# Binder changes against the YabJ-like protein of Wallemia mellicola

The target was the YabJ-like protein from Wallemia mellicola.

Target sequence: MSIQAFSNKQYIPASAPLVQTIKYNGLVFISGCIPLTKQGKIIEGDISLHGKVALEWMKDALAQAGTTPSRVLKVTCFFGCNLEQVPQFNEVYGNFFNEYNHKPCRTGVKVAGLPSIDGVQALVEIECVAAVE

Starting minibinder: GKQQMIAEVEQLQAMHDEFAANGKLDSGLVELAFEQQELKENAPEEYKAQIKEMFNKAIALFRAVVRKTMSYEELVKRIRELQGKTLAELKK

Predicted structure:
């Protein structure tokens, strides 16, 4: 079977040079999820709200690909915030995956910058690889 | 104008009430936050400060719920109070 691609237009516009989700050979690859609103802005808030929004976009993308957070294999977190704030993110992240009784493999790193829109910066970006079927 | 702003706050209130009545506040919290921010972004200049104050207070409540320092039941009560106060001020 060929590569299947999915994008929620409320997250990634058709003009973007990338797709949100690739499904191939029992695996799903999810592009970086930042805390975008459905109006193409970044939600104003702290790392806890940014984490919640990013995780909900990841959940939406997994659902479009026919899988769930319980099937996530690897998560990579890119932090645009000070690492002292990571425990607050971990609380939200843990609550999210605990709902599925699951703990994926994870890497987290602080990066020099994440996207900023109208003076609001994303504090976290999350990508993942998941199993499907 | 004023009447449009009142209608938009009332629409947001109705959306929140619908999620609460259907037990969907956890899955709908992010959508409520998005709509609250969109309202603030689009508010006419004469109402921007007032709507921004409502937004900031709502986001603090959503943060508390996301961090599990506030229950969804308390969120419903506090959001209704907040939106009601804003509506009363707009209708003056």
């Amino acid at each position: 079977m060929s590569i299947q691609a999915f994008s929620n237009k409320q997250y990634i516009p058709a003009s973007a040079p990338l797709v949100q989700t690739i499904k191939y050979n029992g695996l799903v690859f999810i592009s970086g999820c930042i805390p975008l609103t459905k109006q193409g802005k970044i939600i104003e808030g702290d790392i806890s709200l940014h984490g919640k929004v990013a995780l909900e976009w990841m959940k939406d993308a997994l659902a479009q690909a026919g899988t769930t957070p319980s099937r996530v294999l690897k998560v990579t977190c890119f932090f645009g915030c000070n690492l002292e704030q990571v425990p607050q993110f971990n609380e939200v992240y843990g609550n999210f995956f605990n709902e599925y009784n699951h703990k994926p493999c994870r890497t987290g790193v602080k990066v020099a910058g994440l996207p900023s829109i109208d003076g609001v910066q994303a504090l976290v970006e999350i990508e993942c690889v998941a199993a499907v079927e | 104008g004023k009447q449009q702003m009142i209608a938009e706050v009332e629409q947001l209130q109705a959306m929140h009430d619908e999620f609460a009545a259907n037990g969907k506040l956890d899955s709908g919290l992010v959508e409520l936050a998005f709509e609250q921010q969109e309202l603030k972004e689009n508010a006419p200049e004469e109402y921007k400060a007032q709507i921004k104050e409502m937004f900031n207070k709502a986001i603090a409540l959503f943060r508390a719920v996301v961090r599990k320092t506030m229950s969804y039941e308390e969120l419903v009560k506090r959001i209704r109070e907040l939106q009601g106060k804003t509506l009363a001020e707009l209708k003056k």

Every structure and outcome here was computed, and none was measured.

## Round 1: R67S

R67, on the binder's third helix, lay against the target's S48 and formed a salt bridge with its E91. With serine there, the design was a far poorer predicted binder, and the starting sequence remained the running best. S67 only grazed those residues, and the binder's V66 left S48, although its R63 gained a hydrogen bond to the target's Q88. Serine probably lacked the reach and charge to engage E91.

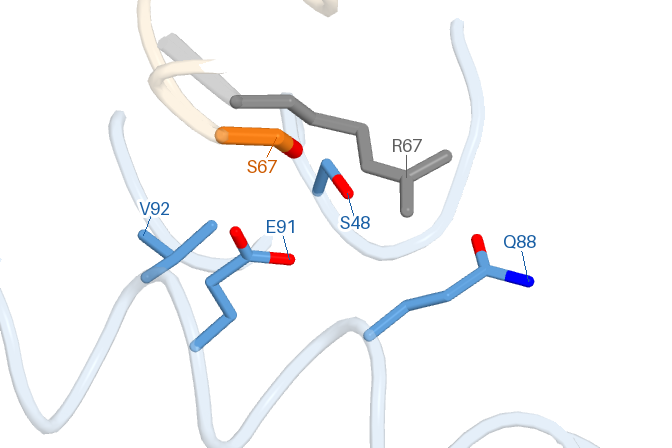
R67S near the target's S48, Q88, E91 and V92, with the old side chain gray, the new one orange and target residues blue. The close-ups each come from a single predicted structure, whose polar contacts are dashed; the text counts only contacts that most of the models share.

## Round 2: E41D and I59L

The binder's E41, on helix 2, sat near the like-charged target residue E44, while I59, on helix 3, rested on the target's L49. The changed design was predicted to bind better and became the running best. D41 stayed near E44 but formed a salt bridge with the target's K41, and L59 lightly brushed E44, G45 and L49. The new charge pair may explain the gain, though neither change was tested alone.

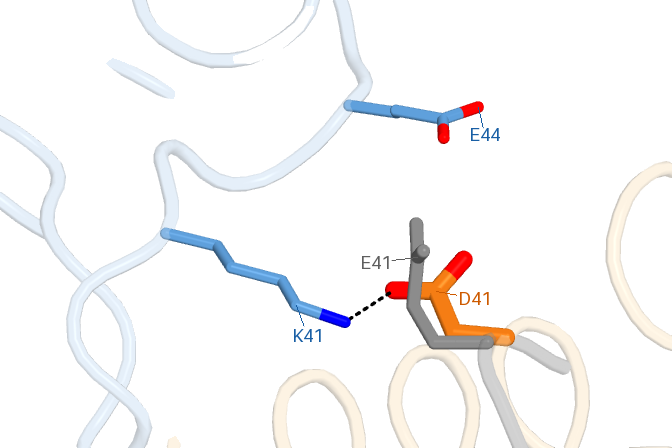
E41D beside the target's K41 and E44.

## Round 3: E31K

On binder helix 2, E31 leaned on the target's loop residue K38 and made a salt bridge with it. Reversing the charge made binding much less likely, by the model, and the change was dropped. K31 placed one positive charge beside another, presumably turning attraction into repulsion.

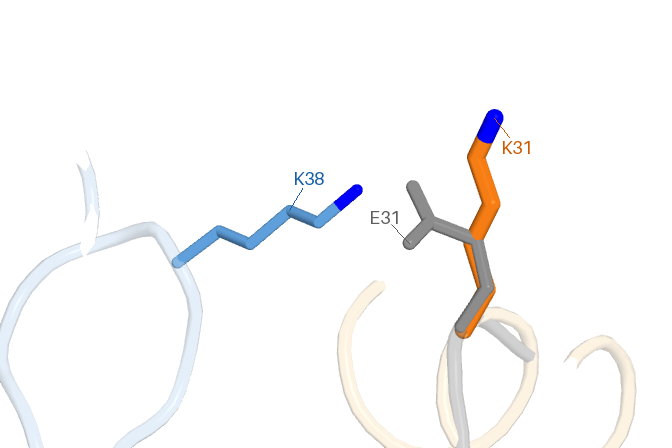
E31K beside the target's K38.

## Round 4: F19Y

F19, on the binder's first helix, had no consistent contact with the target. Predicted binding was about the same with tyrosine, so phenylalanine stayed. Y19 was also away from the interface, where its hydroxyl apparently had little to influence.

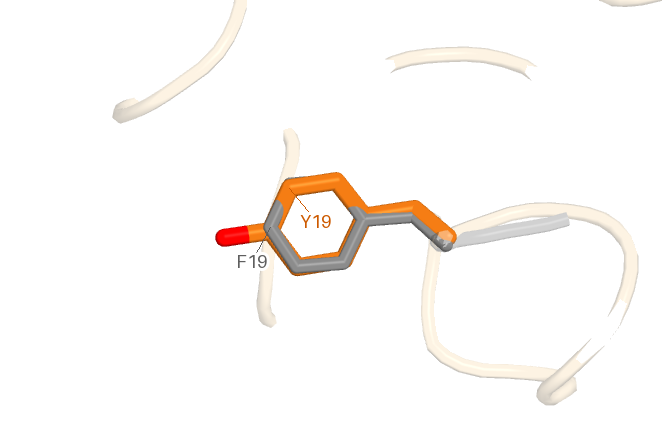
F19Y, with no target residue close enough to draw.

## Round 5: Q37L

Q37, on binder helix 2, hydrogen-bonded to the backbone of the target's loop at I42 and E44 and lay against I43 and E44. The leucine variant was predicted to bind far worse and was set aside. The model could not place it on the target with confidence. Leucine has no polar side-chain group, so the likely cause was the loss of those backbone hydrogen bonds.

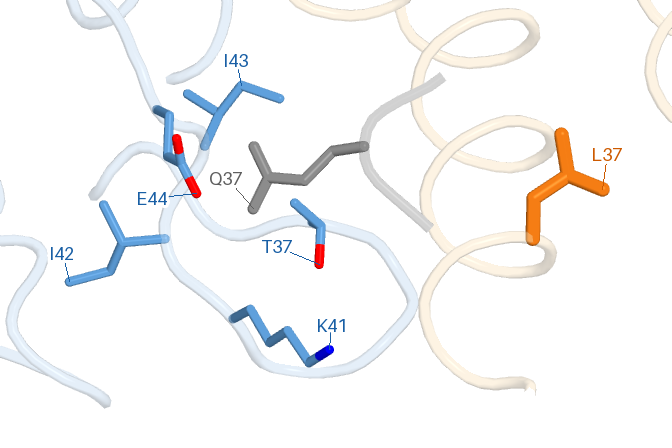
Q37L laid onto the earlier design's pose, near the target's T37 and K41 to E44.

## Round 6: E38N and R67S

The binder's E38, on helix 2, touched the target's Q39, and R67 still met S48 and paired with E91. Together the changes gave a poorer predicted binder, and neither was kept. N38 preserved the Q39 contact, but S67 hardly reached S48 or E91, and the binder's D41 lost its bridge to the target's K41. Given round 1, serine was the likelier culprit, while the effect of E38N remained unclear.

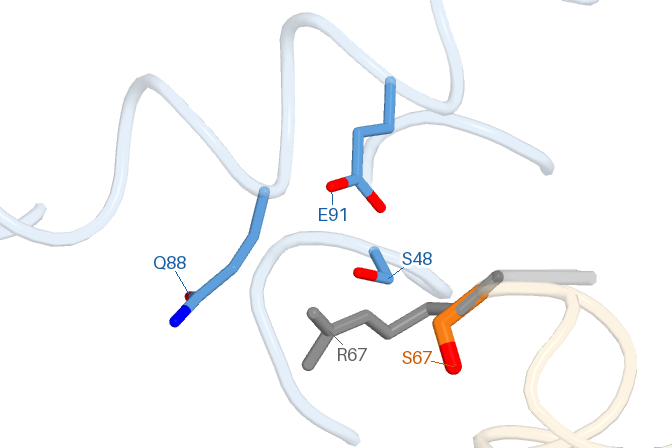
R67S near the target's S48, Q88 and E91.

## Round 7: F55Y

F55, on binder helix 3, rested against the target's E44. Tyrosine left the design about as likely to bind, by the model, and the running best stood. Y55 kept the contact and added a hydrogen bond to E44. That bond may merely have replaced ones the same groups could make with water.

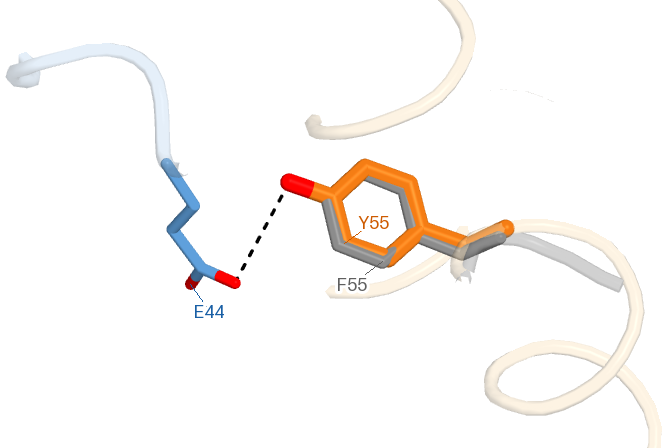
F55Y beside the target's E44.

## Round 8: Q37H

This round put histidine in place of Q37, the binder's link to the target backbone at I42 and E44. Predicted binding fell sharply, and glutamine was retained. H37 still lay against I43 and E44 but made neither backbone bond, and the binder's E31 no longer leaned on the target's K38. Together with leucine, this suggested that the site needed the hydrogen-bonding geometry of glutamine's amide, which a polar ring did not reproduce.

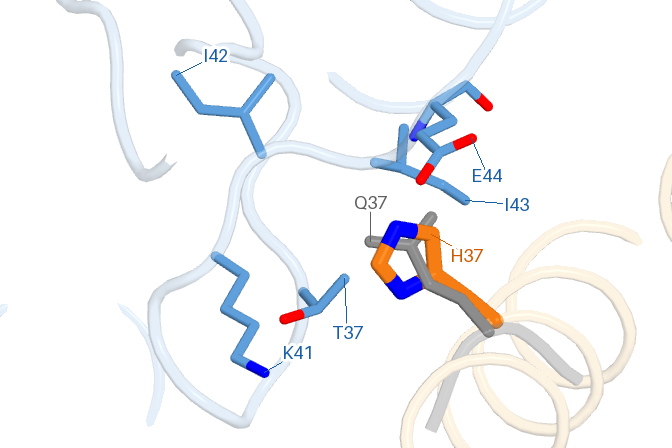
Q37H near the target's T37 and K41 to E44.

## Round 9: V66A and R67E

On binder helix 3, V66 nestled among the target's S48, K52 and V92, while R67 touched S48 and bridged to E91. The double change was far less likely to bind, by the model, and was discarded. A66 only skimmed E91, and E67 had no lasting target contact.

Helix 2 contacts shifted too: Q37 lost its bond to the target's I42 backbone, and E31 and E38 lost packing against the loop, although L29 reached the target's K52 and Q37 gained a bond to E44. Lost bulk and an acid near E91 could both have contributed.

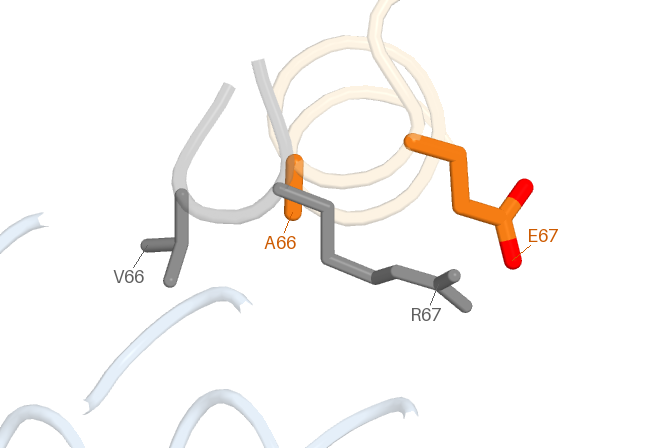
V66A and R67E, with the old binder laid onto the new pose and no target residue close enough to draw.

## Round 10: K40Y and R63Y

The binder's K40, on helix 2, formed a salt bridge with the target's E44, and R63, on helix 3, lay against and paired with its D46. The resulting design was a much poorer predicted binder and went no further. No reliable bound arrangement emerged. Removing both positive partners of this acidic stretch probably hurt, and the bulky rings may also have fitted badly.

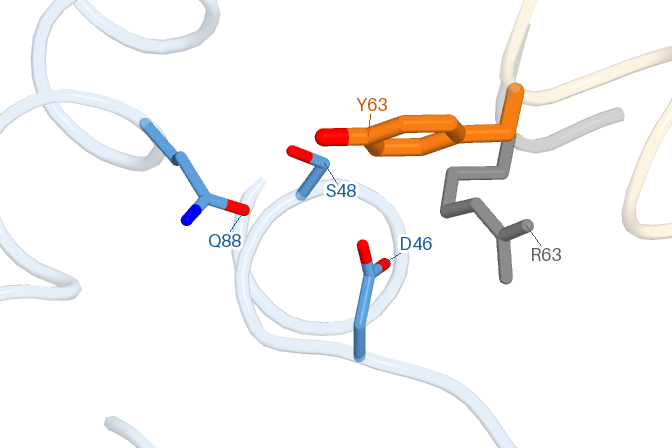
R63Y laid onto the earlier design's pose, near the target's D46, S48 and Q88.

## Round 11: F34T and Q37R

F34, on binder helix 2, sat among the target's loop residues L36, T37, K38 and I43 and helical residues V53 and W57. Nearby, Q37 held the loop's backbone. With both replaced, the design was predicted to bind far worse and was rejected. Its position on the target was uncertain. Threonine was probably too small for the pocket and arginine too long for the backbone site, but their effects could not be separated.

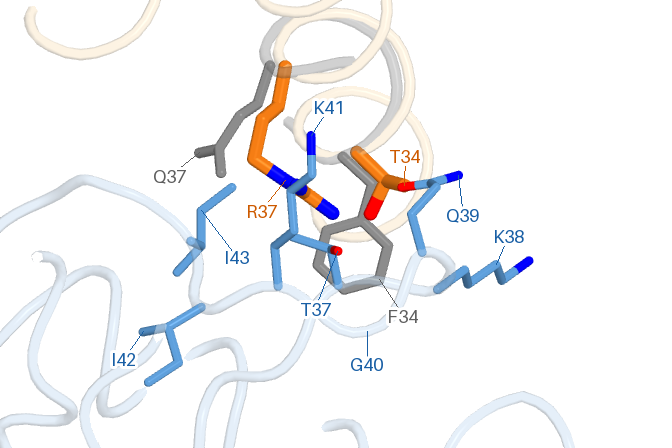
Q37R and F34T laid onto the earlier design's pose, near the target's loop from T37 to I43.

## Round 12: K40E and R63I

These changes again replaced the binder's K40 and R63, the salt-bridge partners of the target's E44 and D46. Binding became less likely, by the model, so both original residues stayed. E40 put a negative charge near E44, while I63 touched D46 without any charge pairing. As in round 10, losing charge complementarity was a plausible cause, with no way to apportion it between the positions.

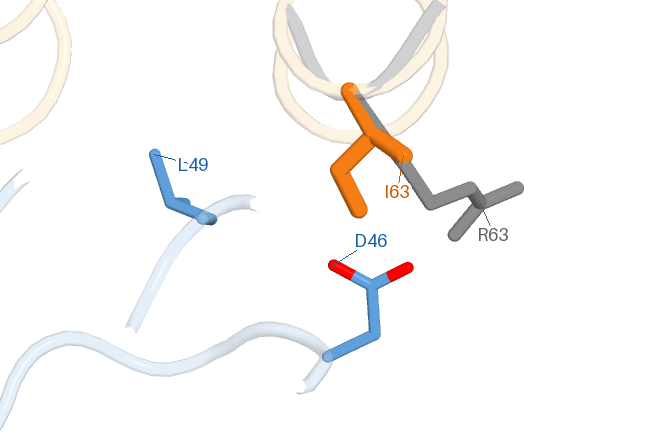
R63I near the target's D46 and L49.

## Round 13: A33M

A33, on binder helix 2, made only glancing contact with the target's I43. Methionine produced a better predicted binder, which took over as the running best. M33 settled against I43 and L49, and the binder's R63 and V66 also gained contact with L49. The longer, flexible side chain apparently filled hydrophobic space that alanine had left open.

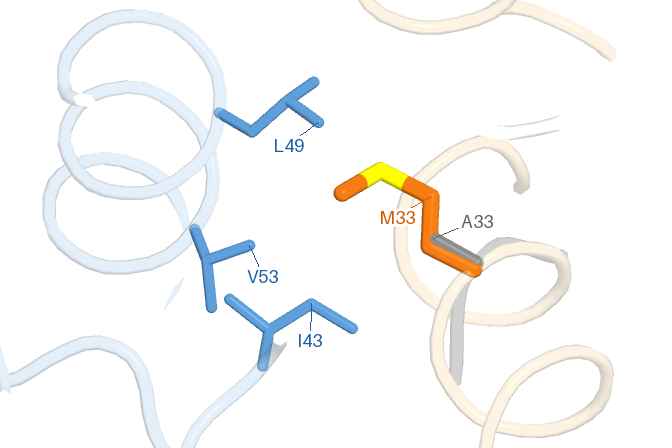
A33M near the target's I43, L49 and V53.

## Round 14: Q83E

Q83, on the binder's fourth helix, made no regular contact with the target. The glutamate variant was predicted to bind about as well and was not adopted. E83 likewise stayed clear of the target. The binder's E31 lost its packing on the target's K38, and E35 lost a hydrogen bond to the target's Q39, so those contacts seemed to matter little by themselves.

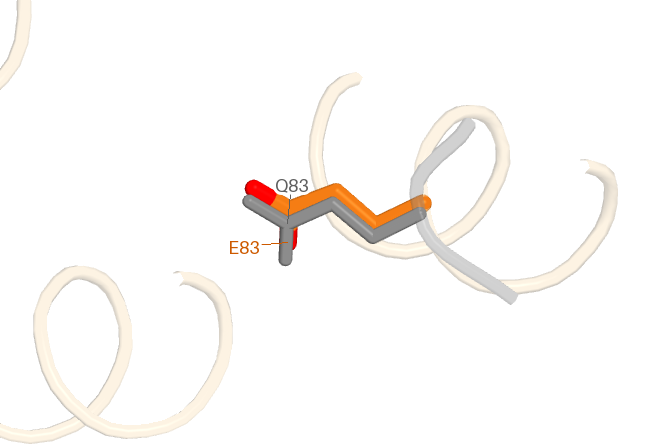
Q83E, with no target residue close enough to draw.

## Round 15: F34L

The binder's F34 occupied the pocket lined by the target's L36, T37, K38, V53 and W57. With leucine, the design was much less likely to bind, by the model, and phenylalanine was kept. L34 met T37 and I43 but lost the rest of the pocket. The binder's L59 gained contact with the target's L49, while the E31 packing and E35 hydrogen bond again disappeared. Hydrophobicity alone seemed insufficient without the ring's size and shape.

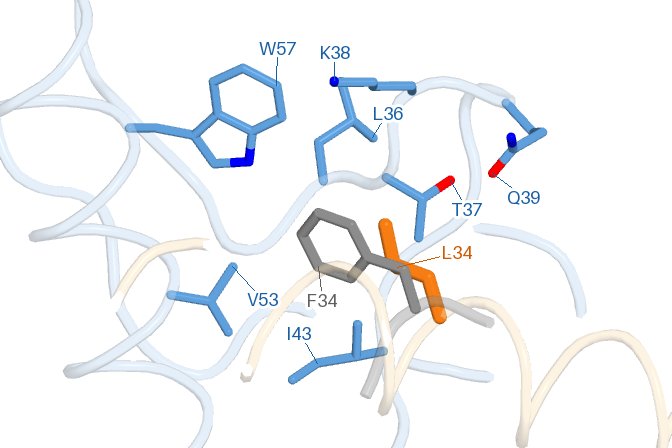
F34L among the target's L36, T37, K38, I43, V53 and W57.

## Round 16: F34M and R67S

Here the binder's pocket residue F34 changed along with R67, which now hydrogen-bonded to the target's Q88 as well as meeting S48 and E91. The pair was predicted to bind far worse, leaving the running best in place. M34 reached only T37 and W57, and S67 scarcely touched E91. The binder's E31 and R63 also lost packing against the target's K38 and L49, respectively. R67S had been costly alone, so methionine's share was uncertain, though it too appeared to underfill the pocket.

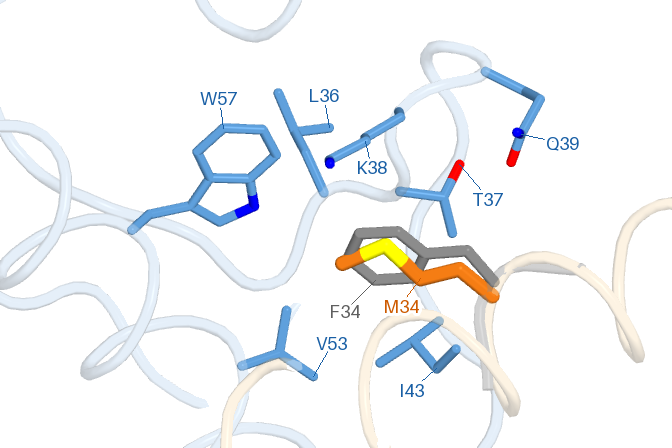
F34M among the target's L36, T37, K38, I43, V53 and W57.

## Round 17: D41E and F62M

The binder's D41 paired with the target's K41 while sitting near E44, and F62, on helix 3, just brushed the target's L49. This combination was a poorer predicted binder and was not carried forward. E41 lost the salt bridge but stayed near E44, M62 made no persistent contact, and the binder's V66 left L49. The result echoed round 2 in suggesting that aspartate suited position 41, although F62M could also have been responsible.

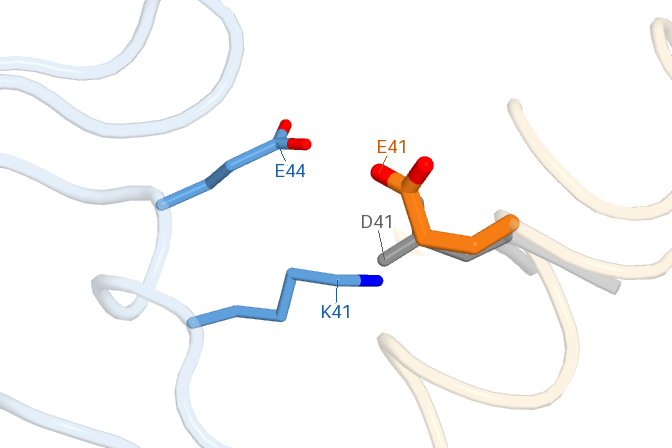
D41E beside the target's K41 and E44.

## Round 18: V66A

The binder's V66 lay among the target's S48, L49, K52 and V92. Trimming it to alanine left the design far less likely to bind, by the model, so valine remained. A66 made only faint contact with S48, E91, V92 and N95. The binder's R67 lost its bridge to E91, and L59 came off the target's E44. Valine's branched side chain probably both filled this site and helped seat helix 3.

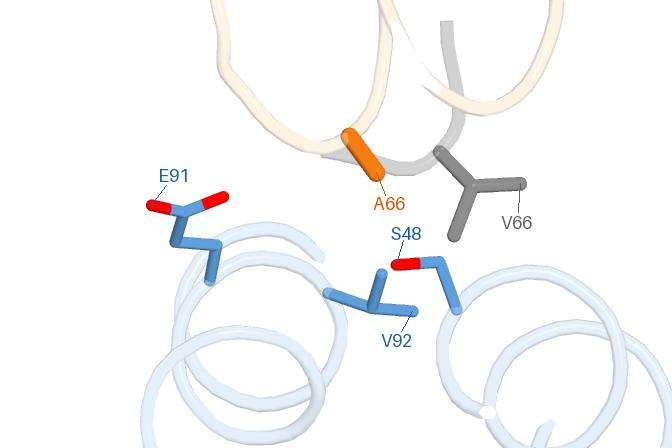
V66A near the target's S48, E91 and V92, with the old binder laid onto the new pose.

## Round 19: F62I and R67T

The binder's F62 sat at the edge of the target's L49, and R67 engaged S48, Q88 and E91. The variant was predicted to bind worse, and the running best held. I62 still grazed L49, while T67 lost both the salt bridge and the hydrogen bond. The binder's M33 and L59 gained contacts with the target's V53 and L49, respectively, but V66 lost L49. Losing arginine was the likelier cause, since every design without it had been a poorer predicted binder.

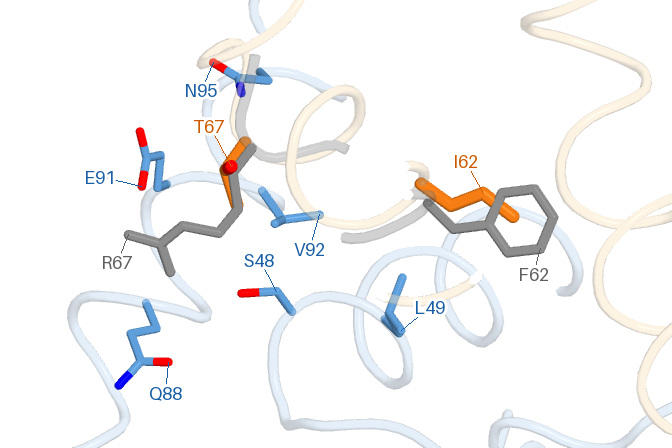
R67T and F62I near the target's S48, L49, Q88, E91, V92 and N95.

## What the predictions favored

The best design came from round 13 and carried A33M, E41D and I59L. It was a far better predicted binder than the start, with a confidently modelled interface.

Final sequence: GKQQMIAEVEQLQAMHDEFAANGKLDSGLVELMFEQQELKDNAPEEYKAQIKEMFNKALALFRAVVRKTMSYEELVKRIRELQGKTLAELKK

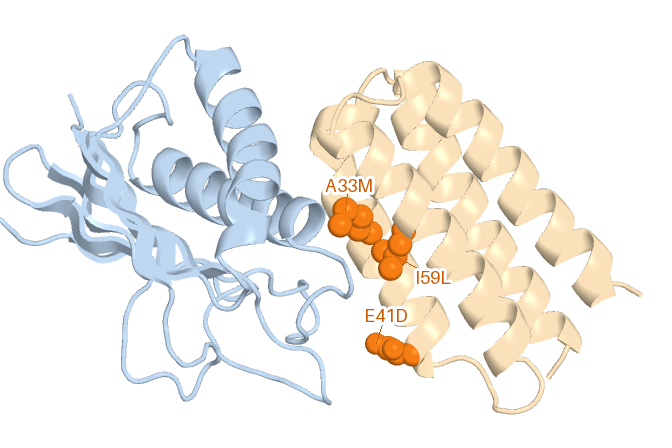
The final complex, with the target pale blue, the binder pale orange and side chains that differ from the start as orange spheres.

Binder helices 2 and 3 carried the interface. On helix 2, the predictions favored phenylalanine at 34 for the target's pocket around V53 and W57, glutamine at 37 for the backbone of I42 and E44, and methionine at 33 to cover I43 and L49. On helix 3, they favored valine at 66 between the target's L49 and V92, and arginine at 67 to reach Q88 and E91.

Around these, opposite charges were preferred, most clearly the binder's E31 facing the target's K38. Support for the binder's D41 facing K41, K40 facing E44 and R63 facing D46 came only from paired changes. Conservative changes at binder positions 19, 55 and 83 made little predicted difference. The changes to avoid, by the model, were shrinking the side chains at 34, 66 or 67, giving up the amide at 37, and placing a like charge beside the target's K38 or, less certainly, its E44 and E91.